Researcher: The target is 5-carboxymethyl-2-hydroxymuconate isomerase from Psychrosphaera, or possibly one domain of it. The site is a mostly helical surface, and the binder is an antibody Fv.

The target sequence is: MPHCIIEHSENFNKNIDELISSVFTGAAASELFNENDIKTRTLSYANYQVGKTKSPFIHIAAKILSGRTDEQKAKLSGSILLQMKKLDLGDYILTIEVIDIHRESHAGN

The starting Fv is: VH: QVQLVQSGPEVKKPGTSMKISCKASGFDIKKYVIQWVRQARGQRLEWIGWIVFFPGWTNYAQKFQERVTITRDMSTSTAYMELSSLRSEDTAVYYCAAGSRDHLALEYWGQGTLVTVSS VL: DIQMTQSPSSLSASVGDRVTITCRASQSIFKLLNWYQQKPGRAPKLLIYAASKLQSGVPSRFSGSGSGTDFTLTISSLQPEDFATYYCQQDFFTPYTFGQGTKLEIK

Predicted complex (target, then binder):
Amino acid sequence: MPHCIIEHSENFNKNIDELISSVFTGAAASELFNENDIKTRTLSYANYQVGKTKSPFIHIAAKILSGRTDEQKAKLSGSILLQMKKLDLGDYILTIEVIDIHRESHAGN
Amino acid sequence: QVQLVQSGPEVKKPGTSMKISCKASGFDIKKYVIQWVRQARGQRLEWIGWIVFFPGWTNYAQKFQERVTITRDMSTSTAYMELSSLRSEDTAVYYCAAGSRDHLALEYWGQGTLVTVSS
Amino acid sequence: DIQMTQSPSSLSASVGDRVTITCRASQSIFKLLNWYQQKPGRAPKLLIYAASKLQSGVPSRFSGSGSGTDFTLTISSLQPEDFATYYCQQDFFTPYTFGQGTKLEIK
Repeated sequence: MPHCIIEHSENFNKNIDELISSVFTGAAASELFNENDIKTRTLSYANYQVGKTKSPFIHIAAKILSGRTDEQKAKLSGSILLQMKKLDLGDYILTIEVIDIHRESHAGN
Repeated sequence: QVQLVQSGPEVKKPGTSMKISCKASGFDIKKYVIQWVRQARGQRLEWIGWIVFFPGWTNYAQKFQERVTITRDMSTSTAYMELSSLRSEDTAVYYCAAGSRDHLALEYWGQGTLVTVSS
Repeated sequence: DIQMTQSPSSLSASVGDRVTITCRASQSIFKLLNWYQQKPGRAPKLLIYAASKLQSGVPSRFSGSGSGTDFTLTISSLQPEDFATYYCQQDFFTPYTFGQGTKLEIK
């Protein structure tokens, strides 16, 4: 049930297919999910700041149903990081977080 | 000098297991992913799986998932690959190889270990 | 799994020839394509990674190009030591599959 949301500076608008495929592939490599359940999407930001600069950035939020261990969550973010480092995207700030979705209130089909 | 040194050749009977060691020297193994690849005579290279040496995460090709275990020993800078329930079609040369965490291309290769499975 | 198809399966060439080998992926692998050389009884040797980046210590007569699904390895002027089998490998999607190989023989 993972939702992988890729927030990025607009200079990466030319790399969208690469970003989506890489984050999907990284999440799949964690071996925590059926591949068909991984949902990946982007948000582009024209207006942002990193400290006092406009350094390029990519921030990935992997939202997953609660109940996974710290070790499983670390494997998820680490697997995404490994896949992202294969991309030759120049200098930028890359961050990845794992966010629990509240299991008891989650609804879907 | 970067080296991957594998354990020696093995002759095994069907239904048994084999375990190959791959000792790394000359580089910081924590920055590497150790991958295992095999080649039957006259055949293409076949990817088996990898281990991210630190902290030990693995990924296996689906074909081998039920029979392969890849491990490592941090204190000896050694990776291991164990394949169980051996069959004659598992006869091959088995390689360990290393790619950096940045691009994963297999820039360092072990010398190969011939495993022969025969009745 | 991503299927990697090389063409041709074998070829004969003379020293000094320009040789081109192709590799096709069954779906886009962007630029994550590696080329290896293998001589009989030896482990493979990395030549090109990320489609076009030359590995340290590899002669400049080797070059790679392509992205998406279609990739090319070129040897600009064949030398006697270049007669070997060449493999492509994708390393974008696990399992990191190899092509069937192209055997390059002396004419």

How do they meet?

Modeller: The structures and outcomes here are all computed, and none is measured. Numbering is sequential along each chain, with H: for heavy, L: for light and no prefix for the target. The heavy loops cover the helix from A74 to K86, while the light loops reach Q83, K86, D88 and the helix from D17 to T25. Each trial is compared with the parent sequence, the best design so far.

Researcher: The first trial combines V to F at position H:52, R to F at position H:101 and F to G at position L:30. What happens?

Modeller: Predicted binding is much weaker. In the parent sequence, H:V52 in CDR-H2 grazes L82, H:R101 in CDR-H3 rests against it, and L:F30 in CDR-L1 covers D17, E18 and S21. The variant has no reliable placement. Crowding around L82 or losing the light-chain ring could be responsible.

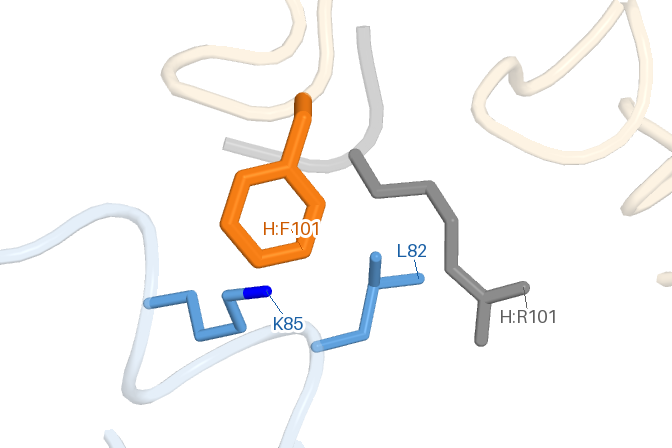
R to F at position H:101 near L82 and K85, overlaid on the earlier pose, with the old side chain gray, the new one orange and target residues blue. These views use one predicted model apiece and draw its polar contacts as dashes; the discussion ignores those that don't recur across predictions.

Researcher: What about L to E at position L:32 alone?

Modeller: That is predicted to weaken binding sharply. L:L32 in CDR-L1 lies against K86. Glutamate might seem a natural partner for lysine, but no dependable complex emerges. Perhaps this spot meets the lysine's hydrocarbon stem and accommodates a charge poorly.

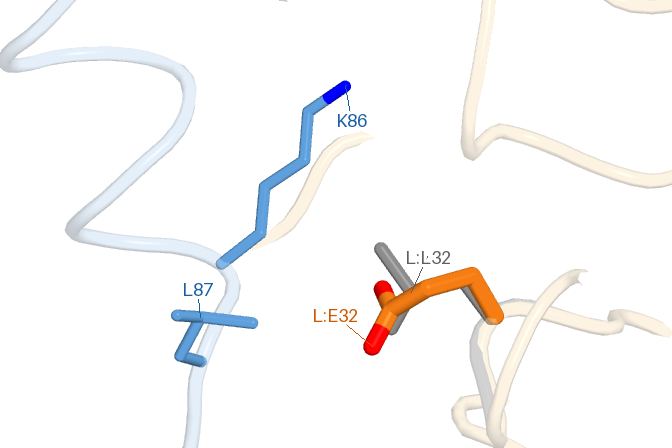
L to E at position L:32, overlaid on the earlier pose beside K86 and L87.

Researcher: And T to V at position H:58?

Modeller: Predicted binding becomes far weaker. This CDR-H2 residue hydrogen-bonds to K75 through its backbone both before and after, so the contacts leave the loss unexplained. Valine has threonine's shape without the hydroxyl, which may help organize the loop.

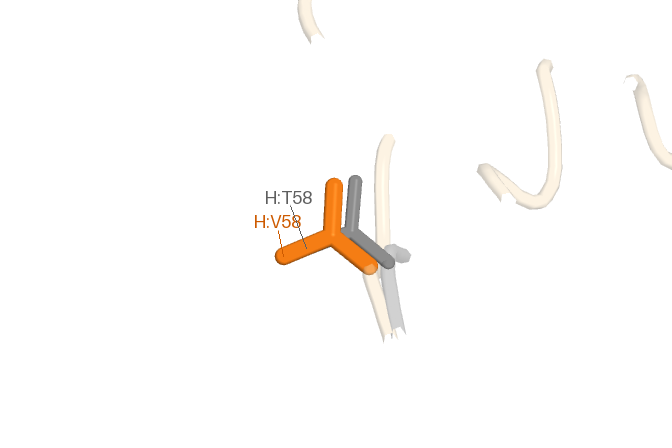
T to V at position H:58, with no target residue near enough to draw.

Researcher: How does D to Y at position H:102 fare?

Modeller: It is predicted to weaken binding greatly. H:D102 in CDR-H3 forms a salt bridge with K85, and with tyrosine the model cannot settle on a pose. A bulky neutral ring probably cannot replace that charge pairing.

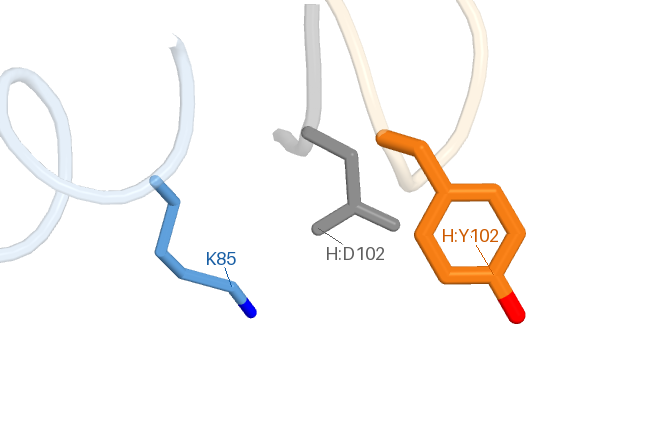
D to Y at position H:102, overlaid on the earlier pose beside K85.

Researcher: Take T to N at position H:58, R to Y at position H:101 and L:F92 changed from F to K.

Modeller: Together they make predicted binding much weaker. The original residues bond to K75, touch L82 and, for L:F92 in CDR-L3, cover S21 and S22 with a backbone hydrogen bond to Q83. The variant's placement is uncertain, and no single edit can be blamed.

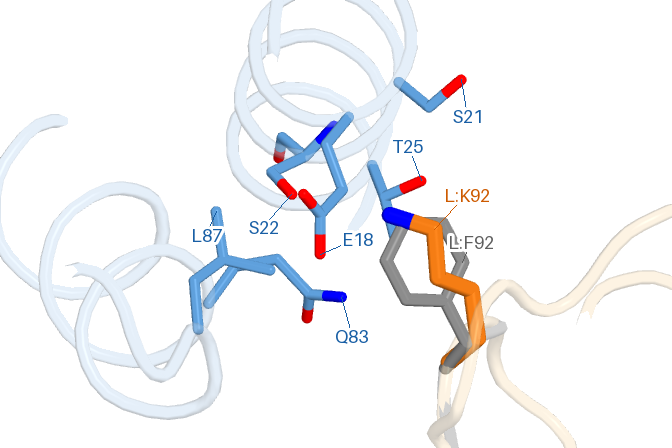
F to K at position L:92, overlaid on the earlier pose near S21, S22, T25 and Q83.

Researcher: What does F to A at position L:93 do?

Modeller: It is predicted to strengthen binding, and the edit joins the parent sequence. The CDR-L3 ring sits against T25, whereas alanine only brushes it. Less contact does not itself explain a gain, though removing bulk may let the loop settle more comfortably.

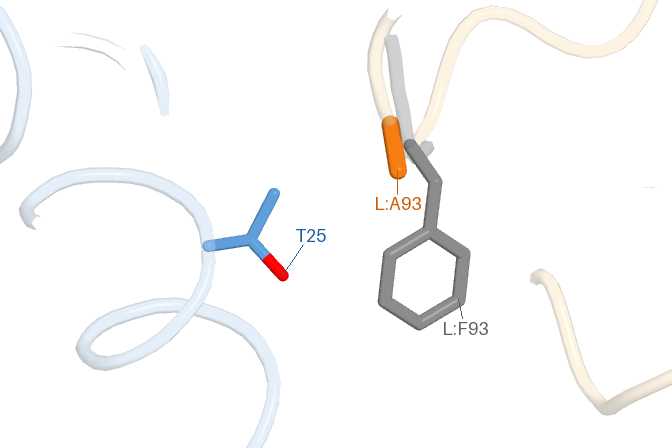
F to A at position L:93, beside T25.

Researcher: Now D to Y at position H:102, L to Y at position H:104 and F to T at position L:92?

Modeller: Predicted binding is far weaker. The edits alter the K85 salt bridge partner, a CDR-H3 leucine against K86 and the ring over S21 and S22, leaving no trustworthy pose. The H:102 tyrosine is damaging alone, so this says little about the others.

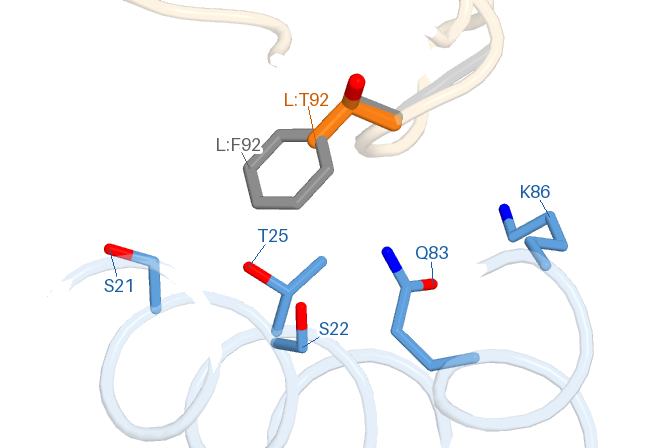
F to T at position L:92, overlaid on the earlier pose near S21, S22, T25 and Q83.

Researcher: Consider F to A at position L:30, L to Y at position L:32 and F to D at position L:92.

Modeller: That set is predicted to weaken binding substantially. Both rings covering the helix around S21 disappear, while a larger residue replaces the leucine beside K86. The Fv has no clear docking position, plausibly because so much packing surface is gone.

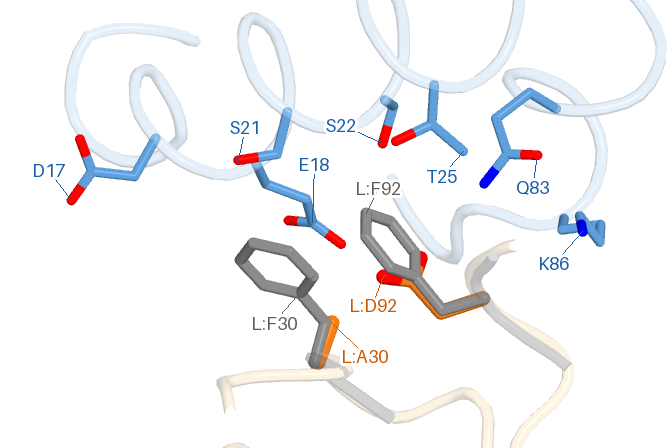
F to D at position L:92 and F to A at position L:30, overlaid on the earlier pose near D17, E18, S21 and S22.

Researcher: What of G to N at position H:56, with F to G at positions L:30 and L:92?

Modeller: Much weaker binding is predicted, with no credible pose. H:G56 in CDR-H2 has no lasting target contact to lose. The rings over D17, E18, S21 and S22 are likelier causes, since glycine offers no side chain and loosens loops, but their effect is not isolated.

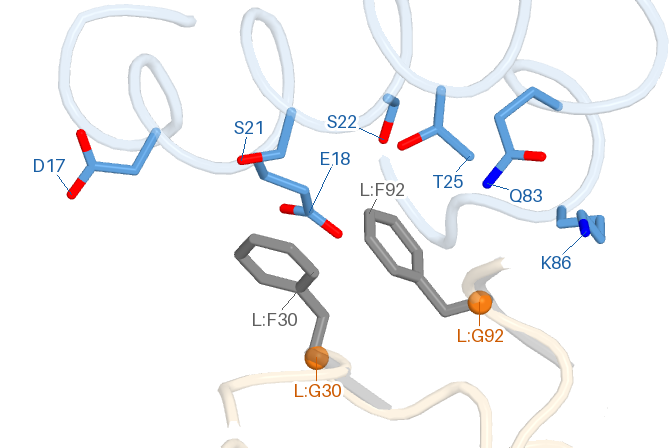
F to G at positions L:92 and L:30, overlaid on the earlier pose near D17, E18, S21 and S22.

Researcher: How about N to I at position H:59 and L to Q at position H:104?

Modeller: Predicted binding is stronger, and both edits carry forward. In CDR-H2, H:I59 trades a hydrogen bond to the A29 backbone for nonpolar contact with that residue. H:Q104 keeps the leucine's contact with K86 and adds a hydrogen bond to it. Glutamine may suit a partner with a greasy stem and polar tip, but either edit could supply the gain.

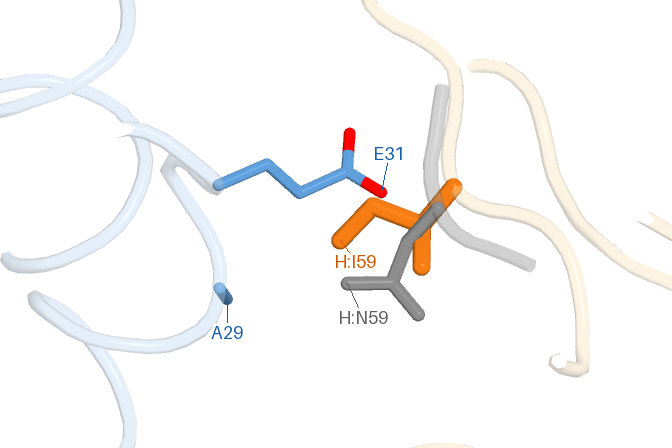
N to I at position H:59, near A29 and E31.

Researcher: Then W to L at position H:50, R to V at position H:101 and L to T at position L:32?

Modeller: These are predicted to strengthen binding, and all enter the parent sequence. H:L50 in CDR-H2 gives up the tryptophan's contact with L82, H:V101 keeps the arginine's, and L:T32 only skims K86. Meanwhile H:V33 in CDR-H1 gains L82, H:W57 in CDR-H2 exchanges A74 for S79, and H:I59 leaves A29. The H:Q104 hydrogen bond moves from K86 to the L82 backbone. Smaller side chains seem to let the helix reseat, though the credit belongs to the set.

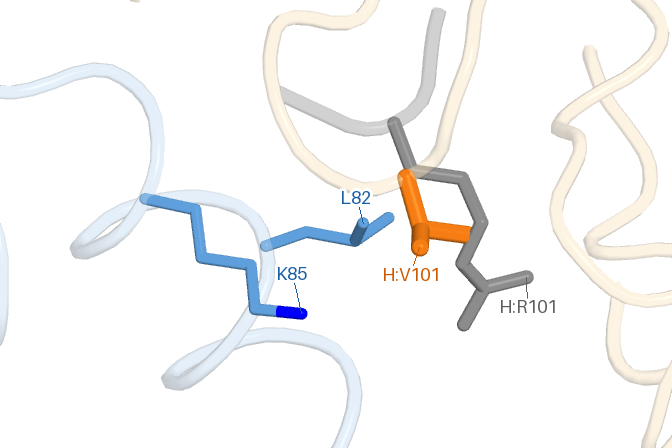
R to V at position H:101, beside L82 and K85.

Researcher: What follows from D to S at position H:102, H to S at position H:103 and F to L at position L:92?

Modeller: Predicted binding is much weaker. H:S102 only grazes K85 and K86, without the salt bridge, and H:S103 loses the histidine's faint touch on K86. L:L92 retains the backbone bond to Q83 but not the ring's coverage of S21, S22 and, in this parent sequence, T25. H:V33 also loses L82. Lost charge pairing and lost packing may both contribute.

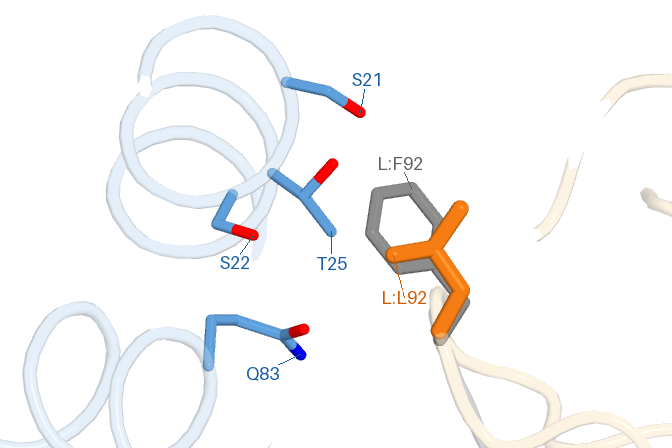
F to L at position L:92, near S21, S22, T25 and Q83.

Researcher: Suppose we take V to L at position H:33, W to N at position H:57 and D to Y at position H:102.

Modeller: The combination is predicted to weaken binding severely. The parent residues meet L82, the K75, G78 and S79 patch, and K85, respectively. The variant's pose is unresolved, and the H:102 tyrosine could account for that alone.

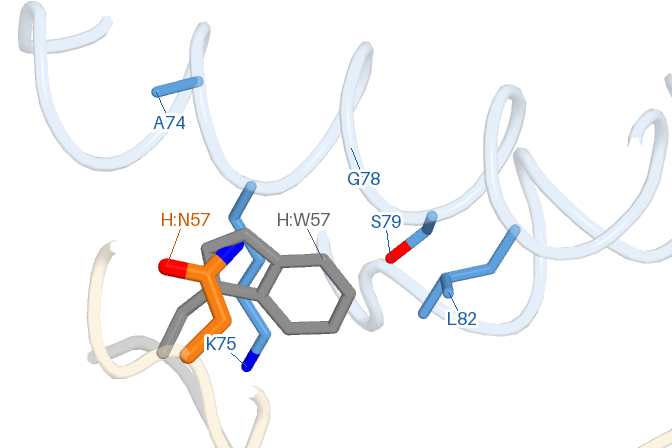
W to N at position H:57, near A74, K75, G78, S79 and L82.

Researcher: And W to E at position H:57, T to H at position L:32 and F to V at position L:92?

Modeller: Binding is predicted to be far weaker. The aromatic faces over G78 and S22 both go, and histidine adds bulk where threonine just reaches K86. No convincing arrangement remains, perhaps because both chains lose packing at once.

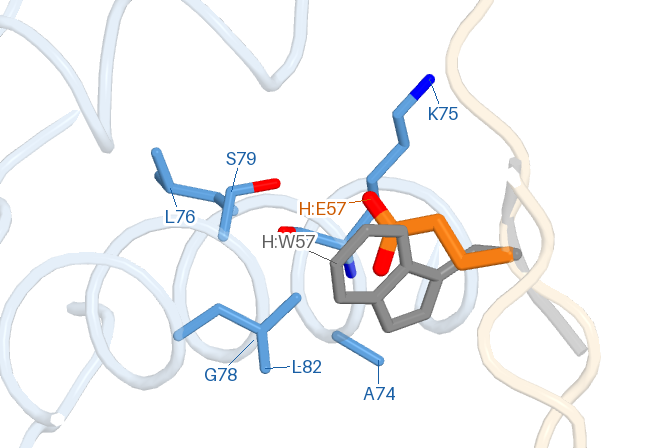
W to E at position H:57, overlaid on the earlier pose near K75, G78 and S79.

Researcher: What about K to N at position L:53 with D to Q at position L:91?

Modeller: Predicted binding is weaker. L:K53 in CDR-L2 forms a salt bridge with D88, which the shorter, neutral asparagine does not replace. L:Q91 in CDR-L3 preserves the backbone hydrogen bond to K86. The missing bridge is the visible suspect, although removing an acid near K86 could also matter.

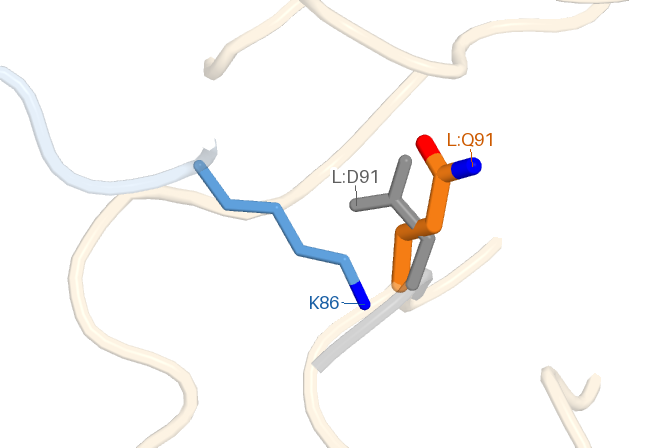
D to Q at position L:91, beside K86.

Researcher: How do V to L at position H:33, Q to M at position H:104 and A to V at position L:93 fare?

Modeller: They are predicted to weaken binding. H:L33 still meets L82. H:M104 stays against L82 and K86 but lacks the amide that bonds to the L82 backbone. L:V93 makes fuller contact with T25, while L:F92 loses it. Added nonpolar bulk apparently does not repay those losses.

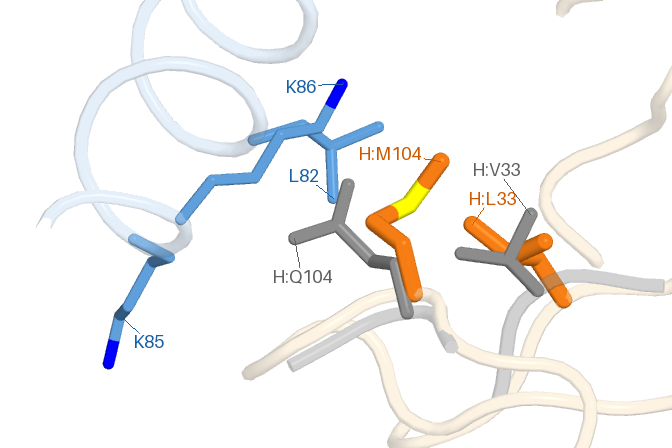
Q to M at position H:104 and V to L at position H:33, near L82, K85 and K86.

Researcher: What does W to H at position H:57 do by itself?

Modeller: Weaker binding is predicted. Tryptophan spans K75, G78 and S79, whereas histidine meets A74 and K75, and H:V33 loses L82. Glycine leaves a flat patch on a helix, which the broader ring probably covers better.

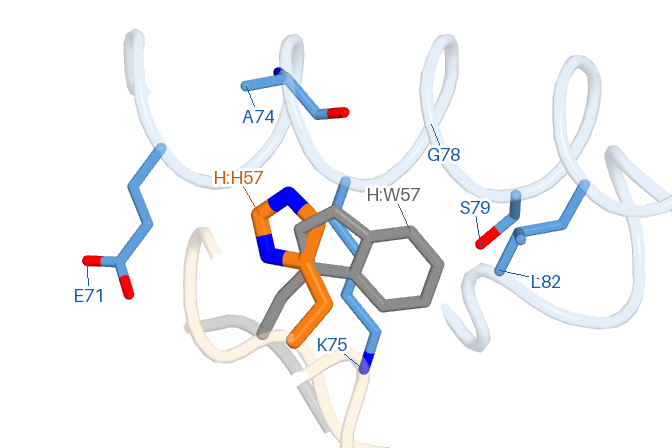
W to H at position H:57, near A74, K75, G78 and S79.

Researcher: And W to R at position H:57, D to V at position L:91 and F to G at position L:92?

Modeller: Predicted binding is very much weaker, and the pose is indeterminate. The rings over G78 and S22 are removed, and the backbone bonds to K86 and Q83 may suffer if CDR-L3 changes shape. The effects cannot be separated.

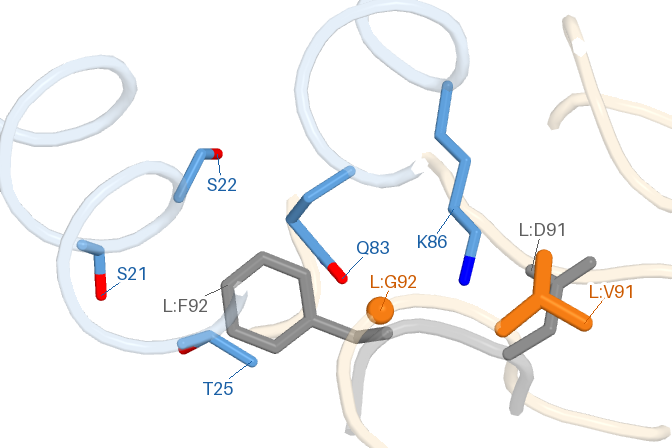
F to G at position L:92 and D to V at position L:91, overlaid on the earlier pose near S21, S22, Q83 and K86.

Researcher: Which design is best overall?

Modeller: The one from trial 11, carrying H:L50, H:I59, H:V101, H:Q104, L:T32 and L:A93. Its predicted binding is far stronger than the start's, and its interface is modelled with confidence.

Its sequence is: VH: QVQLVQSGPEVKKPGTSMKISCKASGFDIKKYVIQWVRQARGQRLEWIGLIVFFPGWTIYAQKFQERVTITRDMSTSTAYMELSSLRSEDTAVYYCAAGSVDHQALEYWGQGTLVTVSS VL: DIQMTQSPSSLSASVGDRVTITCRASQSIFKTLNWYQQKPGRAPKLLIYAASKLQSGVPSRFSGSGSGTDFTLTISSLQPEDFATYYCQQDFATPYTFGQGTKLEIK

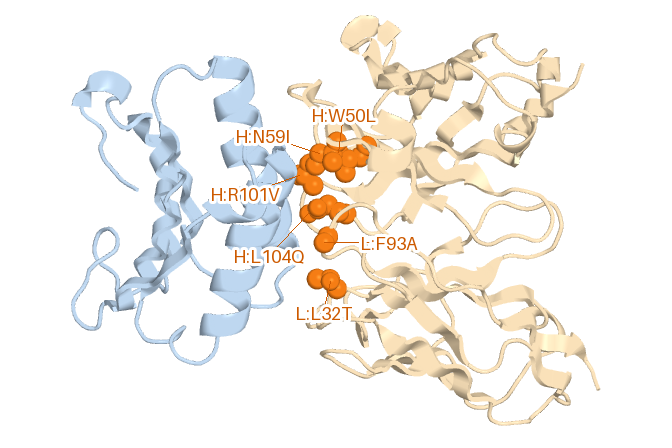
The whole final complex, with the target pale blue, the binder pale orange and side chains that differ from the start as orange spheres.

Researcher: So what does this target want from a binder?

Modeller: The predictions favor broad aromatic faces on its helices: H:W57 over K75, G78 and S79, L:F30 over D17, E18 and S21, and L:F92 over S21, S22 and T25. They also favor complementary charges, with H:D102 facing K85 and L:K53 facing D88. Around L82, the preferred arrangement has compact valines at H:33 and H:101, plus H:Q104 bonding to the target backbone. Hydrogen bonds from L:Y96 and the backbones of H:T58, L:D91 and L:F92 complete the interface.

Single edits support keeping H:W57, H:T58 and H:D102, using small alanine at L:93 and avoiding glutamate at L:32. The other preferences rest on grouped edits or modelled contacts and are less certain. Overall, the predictions argue against shrinking those aromatic anchors, breaking the salt bridges or crowding L82 and K86.